The target is the DUF1579 domain-containing protein from Ferrimonas, and the sequence used here may be just one domain of it. The binder is a 92-residue minibinder. All structures and all changes in binding described on this page are computed; none has been measured.

Target sequence: MRAMVLLWLCSFSLSAELAPAFEPLAPMVGKTWRGEFSNSTPERPMVDISTWEEALQGQAVRIRHSLNQGEYEGETFIVYNKALEELEFFYFTTAGFYTRGQVTFEGDTMISHETVTGSEQGITEVKAEVRLLPDGSMAHQAYYLQNGEWVKGHAAEYRAIEP

Starting design: EVKSFFEYDDEEYDKEMKNFEKELEKQFGELDEETKEMLRKLRKKAKKNKKARKLLARLMIFASLFPTSKETFKKLLKEILKEVDKIEEAER

This is the structural model for those sequences.
């Protein structure tokens, strides 16, 4: 009786739940990730802070990027298209382009397949691969369809940090 | 931890711009004289003007993060300078 009363009063949970369609994303969500790109140097750092969070009362995953403390920023919403039974991807940037597409999974790898709007570099599609590694790091690799040819972008390796 | 490019003082700004220009030459080889002059002009304007510095940062990210040809870089640089000129005219 005493223990049940205390548990009842302490059972209040503040966490919102992601909808089931987002379950494969759960290991990355609720964390802040610090990523360094493969072309980063001490003279010219290329460091992203990426925050992955539940949004819209569990109806979305929101990812916010800030490269080099705001030199470039991006914001992603991943949502569930119930009619198609697909995760949809929407990405907006300070660089004047945006993307939309789908998220799929191949084993332990999250893959975004994106159509690009507003690229002045002739980039029309992106394929990005994100993999959570056994050591807890998150590997990111993008590929760009540029003028009809796939070009490998810079890789980034992320580690979870305290916000 | 990493200080923002937008908060750099003049010395930090000049150092960053020298490093970026070295990176461009490594990436593109020798830039033509028109491109060098436009970049010099933009660097000077963005040292004094916060709005111009944001546009310069966008150009720097395009060249550093995304695949960018020399021809596309020059086109973007020209467009950014036109926008900076408009900003300066509006600010007098």
């Amino acid at each position: 009786m005493r223990a049940m009363v205390l548990l009842w009063l302490c059972s209040f949970s503040l966490s919102a739940e992601l909808a089931p369609a987002f379950e494969p994303l759960a290991p990355m969500v609720g964390k802040t990730w610090r990523g360094e790109f493969s072309n980063s140097t001490p003279e010219r750092p290329m460091v992203d802070i990426s925050t992955w969070e539940e949004a819209l009362q569990g109806q979305a995953v929101r990812i916010r990027h800030s490269l080099n403390q705001g030199e470039y920023e991006g914001e992603t919403f991943i949502v569930y298209n119930k009619a198609l039974e697909e995760l949809e991807f929407f990405y907006f940037t300070t660089a004047g382009f945006y993307t939309r597409g789908q998220v799929t999974f191949e084993g332990d790898t999250m893959i975004s397949h994106e159509t690009v709007t507003g690229s002045e570099q002739g980039i029309t599609e992106v394929k990005a691969e994100v993999r959570l590694l056994p050591d807890g790091s998150m590997a990111h690799q993008a590929y760009y369809l540029q003028n009809g040819e796939w070009v490998k972008g810079h890789a980034a390796e992320y580690r979870a940090i305290e916000p | 931890e990493v200080k923002s490019f937008f908060e750099y003082d003049d010395e930090e700004y000049d150092k960053e711009m020298k490093n970026f220009e070295k990176e461009l030459e490594k990436q593109f080889g020798e830039l033509d004289e028109e491109t060098k002059e436009m970049l010099r002009k933009l660097r000077k304007k963005a040292k004094k003007n916060k709005k111009a510095r944001k546009l310069l940062a966008r150009l720097m990210i395009f060249a550093s993060l995304f695949p960018t040809s020399k021809e596309t870089f020059k086109k973007l640089l020209k467009e950014i300078l036109k926008e900076v000129d408009k900003i300066e005219e509006a600010e007098r």

In the starting model, the binder's N-terminal loop runs past target Q69, G70 and E71, with F5 and F6 against E71. Helix 1 faces a charged patch, where binder E16 and E23 form salt bridges with target R44 and N19 H-bonds to the backbone of E43. Helix 3 supplies I61 and L65, which pack around target F37, M46, L67 and Y72, while S64 H-bonds to R44. The loop after it places F66 and P67 among target Y72, F97, Y144 and V151. Helix 4 reaches target E120 and Q121 through L76 and T72, and its E79 sits near E120, a like charge.

The first design combines F5M, F6N, F20L and L76G. In the N-terminal loop, F5 packs on target E71 and F6 on G70 and E71; F20 on helix 1 only grazes R44, and L76 on helix 4 packs on E120. Together the substitutions are predicted to diminish binding, so the starting design remains the running best. M5 keeps a backbone H-bond to E71 and L20 now packs on R44, but N6 and G76 hold nothing steadily. The likely cost is lost side-chain surface, though the four can't be separated.

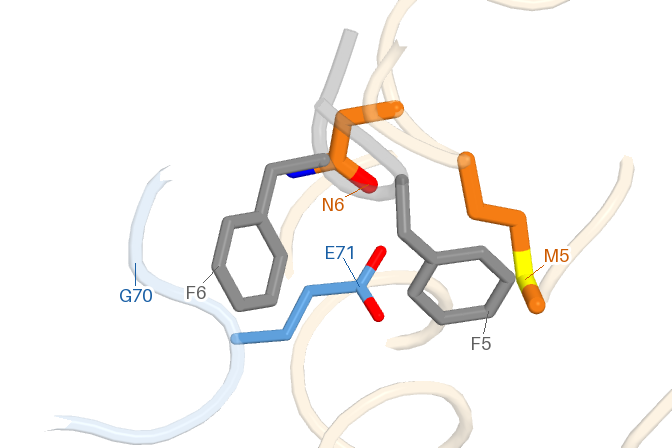
Close-up of F5M and F6N near target G70 and E71, with the old side chains in gray, the new ones in orange and the target's residues in blue. In every panel, a dashed line is a polar contact in that particular model; the description keeps to bonds found in a majority of the models.

P67G changes the loop after helix 3, where P67 packs on target Y144 and V151 and its backbone H-bonds to Q146. This single substitution is predicted to be strongly deleterious, and it is dropped. The model no longer places the binder dependably, so no new contacts can be read. Glycine has no side chain to pack and makes a loop more flexible, which probably explains the loss.

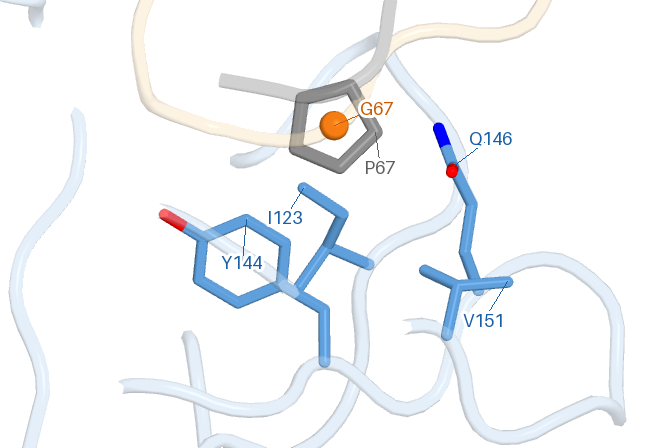
Close-up of P67G with target I123, Y144, Q146 and V151.

Another design carries I61M and L65T on helix 3 and E79Y on helix 4. I61 packs on target L67, E71 and Y72, L65 packs on F37, M46 and Y72, and E79 lies near the like-charged E120. Binding is predicted to fall sharply, and the running best is unchanged. The pose is too uncertain to give contacts. Threonine is smaller and more polar than leucine, a plausible handicap beside F37 and M46, but the design doesn't isolate it.

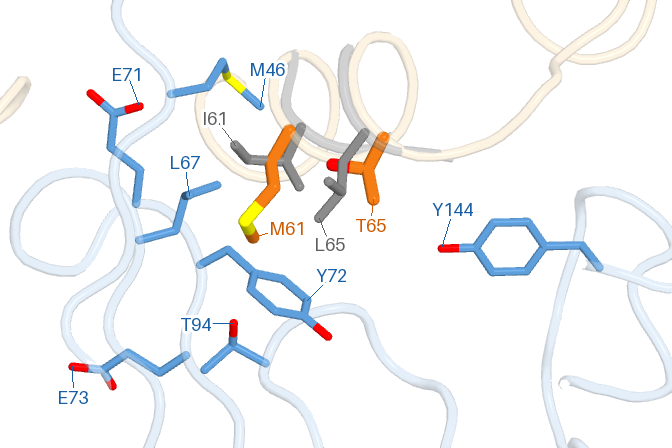
Close-up of I61M and L65T, the variant laid onto the earlier design's pose, with target M46, L67, E71, Y72, E73, T94 and Y144.

E23F stands alone on helix 1, where E23 forms a salt bridge with target R44. The substitution is predicted to boost binding, and F23 is carried forward in the new running best. The salt bridge gives way to packing of F23 on R44. The long arginine side chain can offer a surface to an aromatic ring as well as a charge, which may be why the exchange pays.

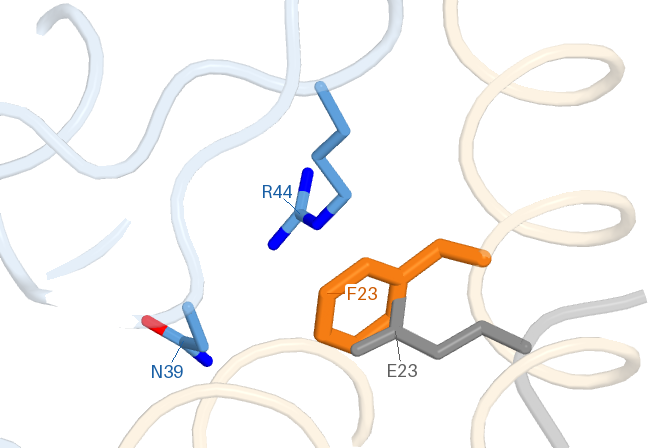
Close-up of E23F with target N39 and R44.

F5L, L65I and F66L come together next. F5 shares a backbone-to-backbone H-bond with target Q69 and packs on E71, L65 packs on F37 and Y72, and F66 packs on Y72, F97 and Y144. The trio is predicted to be strongly deleterious and isn't kept. No trustworthy placement emerges to show what the new residues touch. Replacing F66 removes an aromatic ring from an aromatic cluster, a possible cause that this group can't prove.

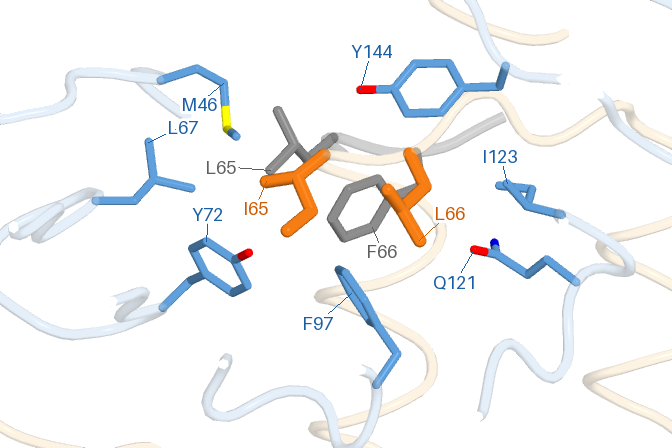
Close-up of L65I and F66L with target M46, L67, Y72, F97, Q121, I123 and Y144.

T68I falls in the same loop, one residue after P67, where T68 H-bonds to target Q121. On its own, it is predicted to diminish binding by a large margin, and T68 stays. The binder's position becomes unclear in the model. Isoleucine's side chain can't form an H-bond, so Q121 probably loses its polar partner.

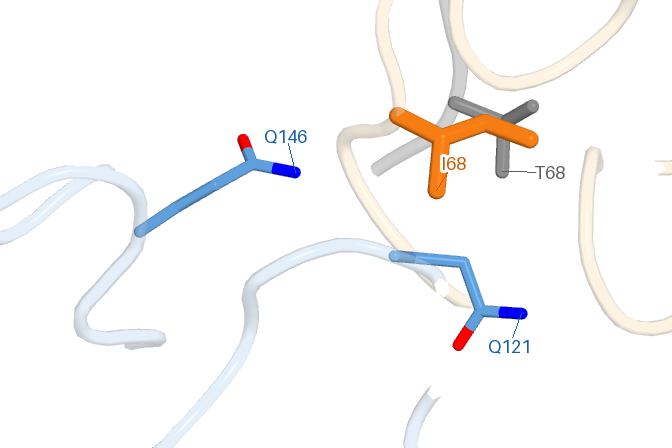
Close-up of T68I with target Q121 and Q146.

A design with K22R, F23M, K26Q and R58Y touches helices 1 and 3. K22 has no steady contact, F23 packs on target R44, K26 forms a salt bridge with E43, and R58 packs on A95. The set is predicted to be strongly deleterious, leaving the running best in place. Contacts can't be read from so uncertain a model. K26Q gives up the positive charge that faces E43, which may contribute.

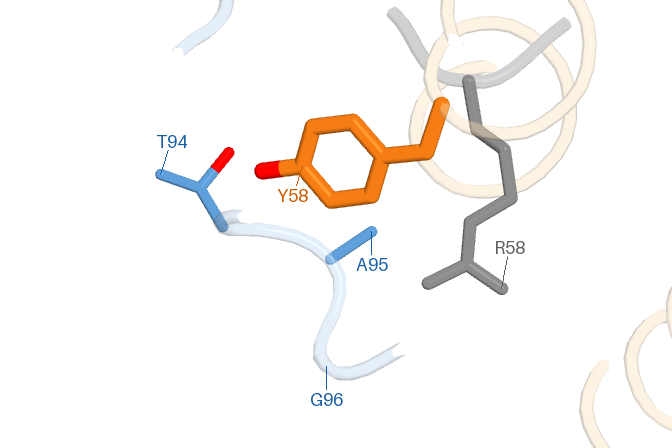
Close-up of R58Y with target T94, A95 and G96.

Y8D, E16D, F23M and S64L are tried as a set. Y8 only skims target Q69; E16 forms a salt bridge with R44 but lies near the like-charged E71; F23 packs on R44; and S64 H-bonds to R44, packs on M46 and has a backbone H-bond to N39. The set is predicted to diminish binding, and none of it is retained. M23 still packs on R44, and L64 keeps M46 and N39 while adding a backbone H-bond to H154, but D8 and D16 touch nothing steadily. The loss of two polar links to R44, from positions 16 and 64, is a likely factor.

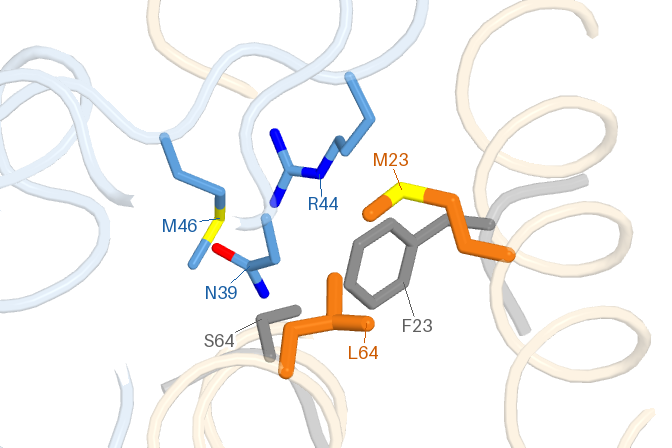
Close-up of F23M and S64L with target N39, R44 and M46.

F6Y adds a single hydroxyl in the N-terminal loop, where F6 now only brushes target G70. It is predicted to be deleterious, so F6 remains. Y6 has no steady contact with the target. Since F6 was doing so little there, the contacts don't really explain the result.

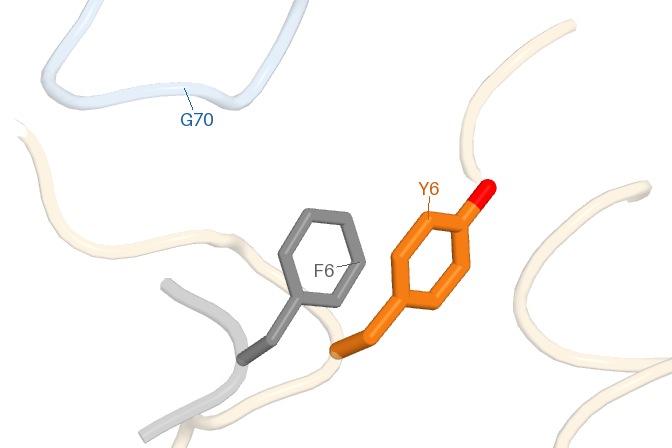
Close-up of F6Y with target G70.

F66W enlarges the aromatic residue that packs on target Y72, F97 and Y144. Binding is predicted to drop sharply, and F66 is kept. W66 actually touches more of the target, adding A95 and I123, but T68 loses its H-bond to Q121. The larger ring system may be too big for the site without disturbing its neighbors.

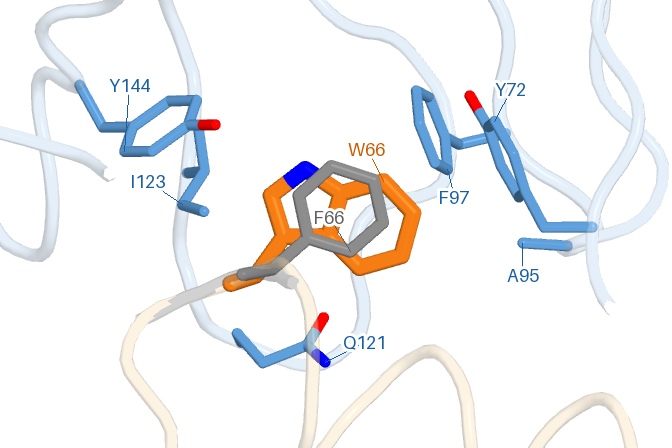
Close-up of F66W with target Y72, A95, F97, Q121, I123 and Y144.

K3R, K26R, F66Y and T68N form one design. K3 just reaches target Q69, K26 forms a salt bridge with E43, F66 packs on Y72, F97 and Y144, and T68 H-bonds to Q121. The combination is predicted to be strongly deleterious, and the running best stands. Once more the model gives no reliable interface. K3R and K26R preserve charge, so suspicion falls more on the loop, where F66Y puts a polar hydroxyl into a largely aromatic site.

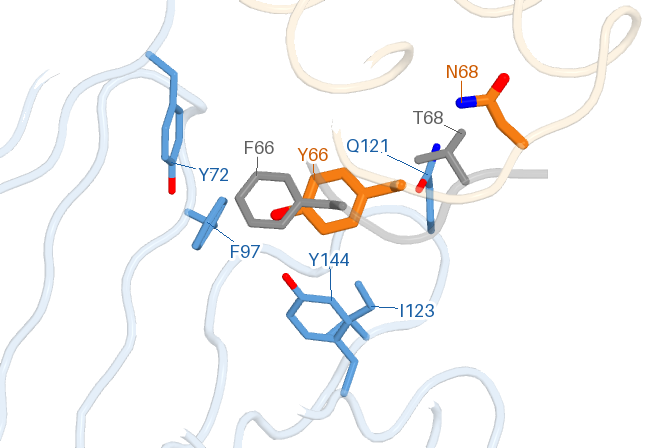
Close-up of F66Y and T68N with target Y72, F97, Q121, I123 and Y144.

S4R puts a long, charged side chain in the N-terminal loop, where S4 lightly touches target Q69. Alone, it is predicted to be strongly deleterious and is discarded. R4 makes only slight contact with Q69 and E71, while S64 gains a backbone H-bond to H154. Nothing in these contacts accounts for so large a drop.

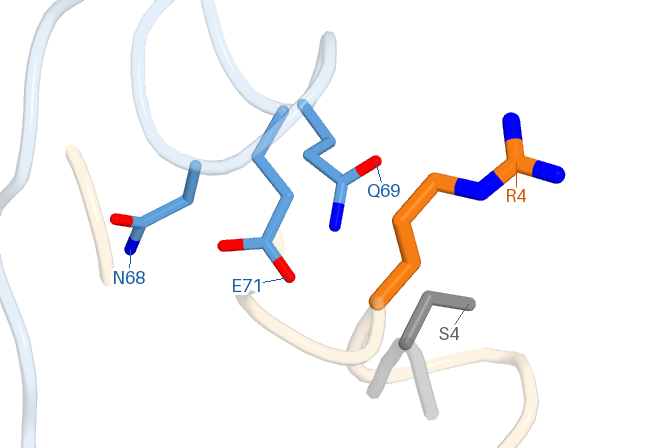
Close-up of S4R, the old binder laid onto the new pose, with target N68, Q69 and E71.

F5I, N19V, T68I and L76A span the N-terminal loop, helix 1, the loop after helix 3 and helix 4. F5 H-bonds to target Q69 through its backbone and packs on E71, N19 H-bonds to the backbone of E43, T68 H-bonds to Q121, and L76 packs on E120. The group is predicted to diminish binding and goes no further. I5 still holds E71 and V19 packs on E43 and R44, but I68 and A76 lose steady contact. T68I was already harmful alone, so the missing H-bond to Q121 is a reasonable suspect.

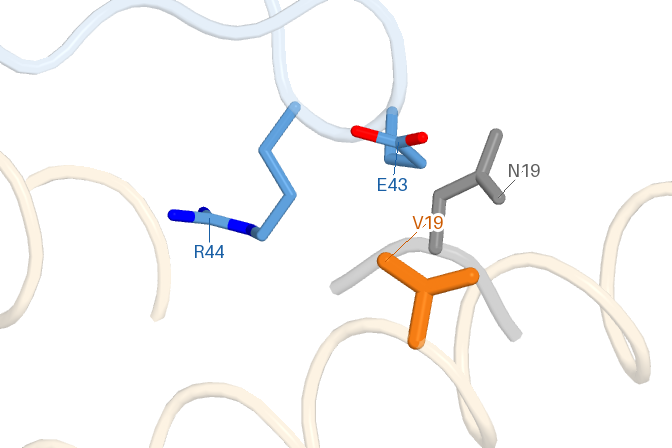
Close-up of N19V with target E43 and R44.

F5P, F6E and F62T replace three phenylalanines. F5 is bound to target Q69 and E71 as before, F6 skims G70, and F62 on helix 3 packs on A95 and Q121. The design is predicted to be deleterious, and all three phenylalanines stay. P5 and E6 have no steady contact; T62 H-bonds to Q121, but T68 loses its own H-bond there. Less hydrophobic surface probably hurts, though the shares can't be divided.

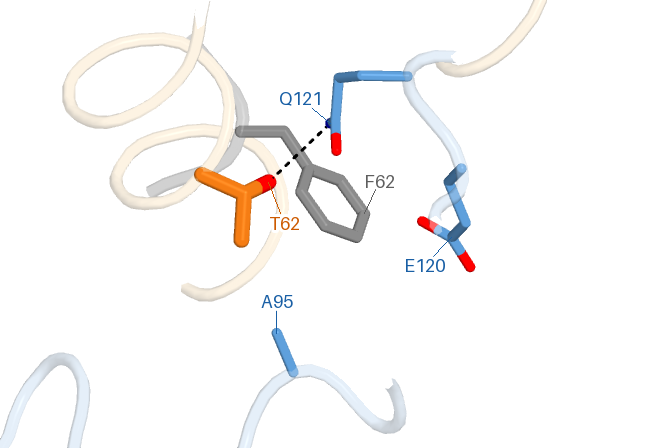
Close-up of F62T with target A95, E120 and Q121.

A57I, S64E and L65I all lie on helix 3. A57 just touches target E71; S64 H-bonds to R44, packs on M46 and has a backbone H-bond to N39; L65 packs on F37 and Y72. Together they are predicted to boost binding, and all three join the running best. I57 now packs on E71, I65 on F37, M46 and L67, and E64 forms a salt bridge with R44 while keeping M46 and N39. The opposite charges of E64 and R44 are a likely help, but the credit belongs to the group.

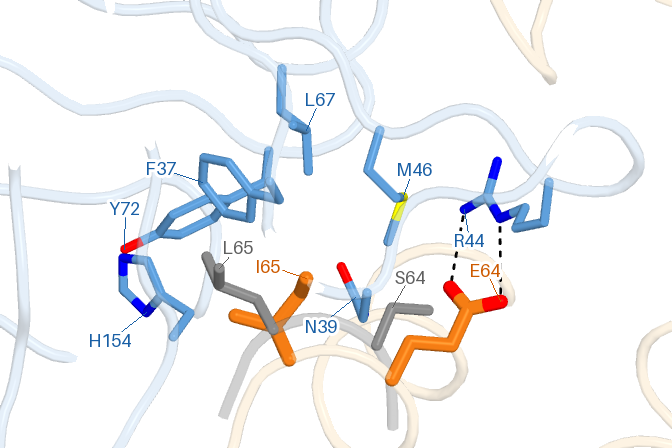
Close-up of S64E and L65I with target F37, N39, R44, M46, L67, Y72 and H154.

K50R swaps one positive residue for another on helix 3, at a position with no steady target contact. It is predicted to be neutral, and K50 is retained. R50 doesn't reach the target either, which fits the lack of effect.

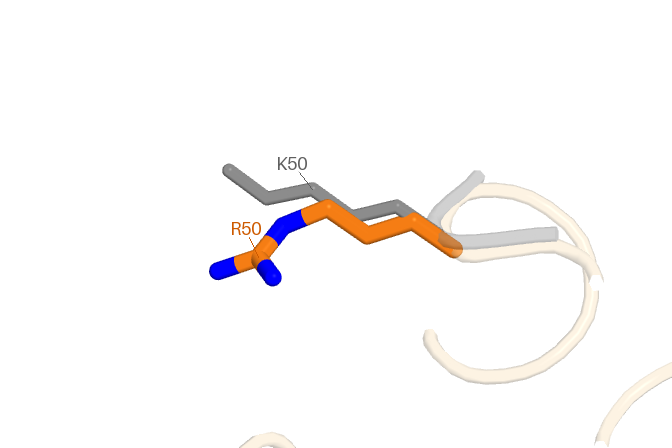
Close-up of K50R, with no target residue close enough to be drawn.

F5L, E16A, N19A and F62D are combined on the running best. F5 packs on target E71 and has a backbone H-bond to it, E16 forms a salt bridge with R44, N19 barely meets E43, and F62 packs on A95 and Q121. The set is predicted to be beneficial, and all four substitutions are adopted. L5 keeps the backbone H-bond, A19 packs on E43, D62 H-bonds to Q121, and A16 has only a faint contact with E43. E64 can still pair with R44, which may make E16 dispensable, but no single substitution can claim the gain.

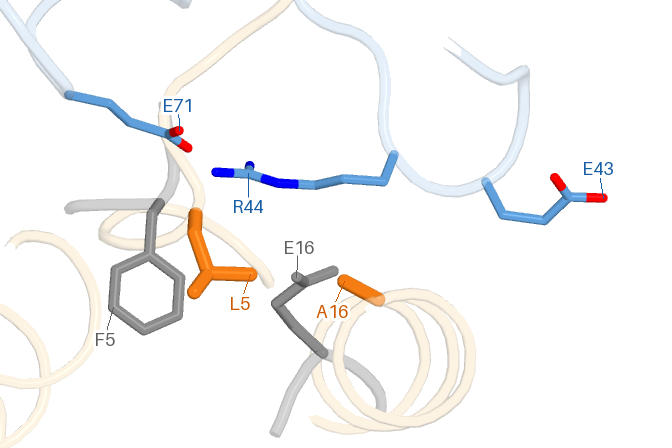
Close-up of F5L and E16A with target E43, R44 and E71.

This is the overall best design, with a large predicted improvement over the start. It carries E23F, A57I, S64E, L65I, F5L, E16A, N19A and F62D.

Final design: EVKSLFEYDDEEYDKAMKAFEKFLEKQFGELDEETKEMLRKLRKKAKKNKKARKLLIRLMIDAEIFPTSKETFKKLLKEILKEVDKIEEAER

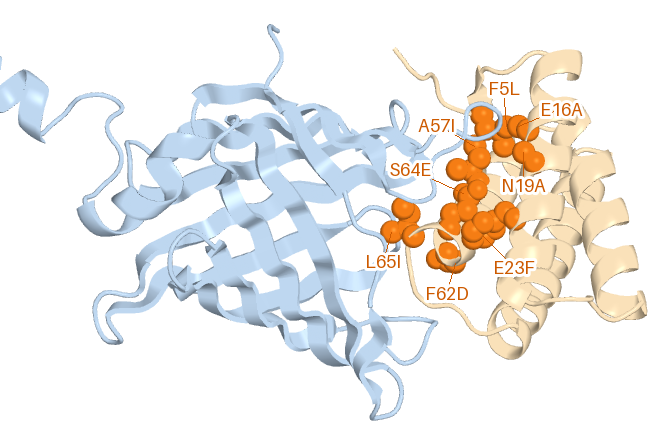
The whole final complex, with the target in pale blue, the binder in pale orange and the side chains that differ from the start as orange spheres.

What the predictions favor most clearly is leaving the loop after helix 3 alone. P67 fits among target I123, Y144, Q146 and V151, and glycine there is costly by itself. F66 suits the aromatic site of Y72, F97 and Y144: tryptophan fails alone, while leucine and tyrosine appear only in failing groups. T68 should keep a side chain that can H-bond to Q121; isoleucine fails alone, and asparagine, though polar, sits in a failing group.

Around target R44, the predictions favor a mix of packing and negative charge. F23 helps on its own when introduced, although it isn't among the final model's listed contacts. E64 gives R44 a salt bridge, but its benefit is known only as part of a group. On helix 3, positions 57, 61 and 65 call for hydrophobic side chains against E71, Y72, F37, M46 and L67. Isoleucine at 65 appears in both a failing and a winning group, so its own effect is open.

The N-terminal loop appears to hold largely through its backbone. Leucine at position 5 also has a mixed record, while arginine at 4 and tyrosine at 6 are best avoided. At 62, aspartate and threonine both H-bond to Q121 yet fall in groups with opposite outcomes, so that contact alone is no guide. Trimming L76 appears only in losing groups, which is a reason for caution rather than proof. E79 still sits near the like-charged E120, and no design tests that position by itself.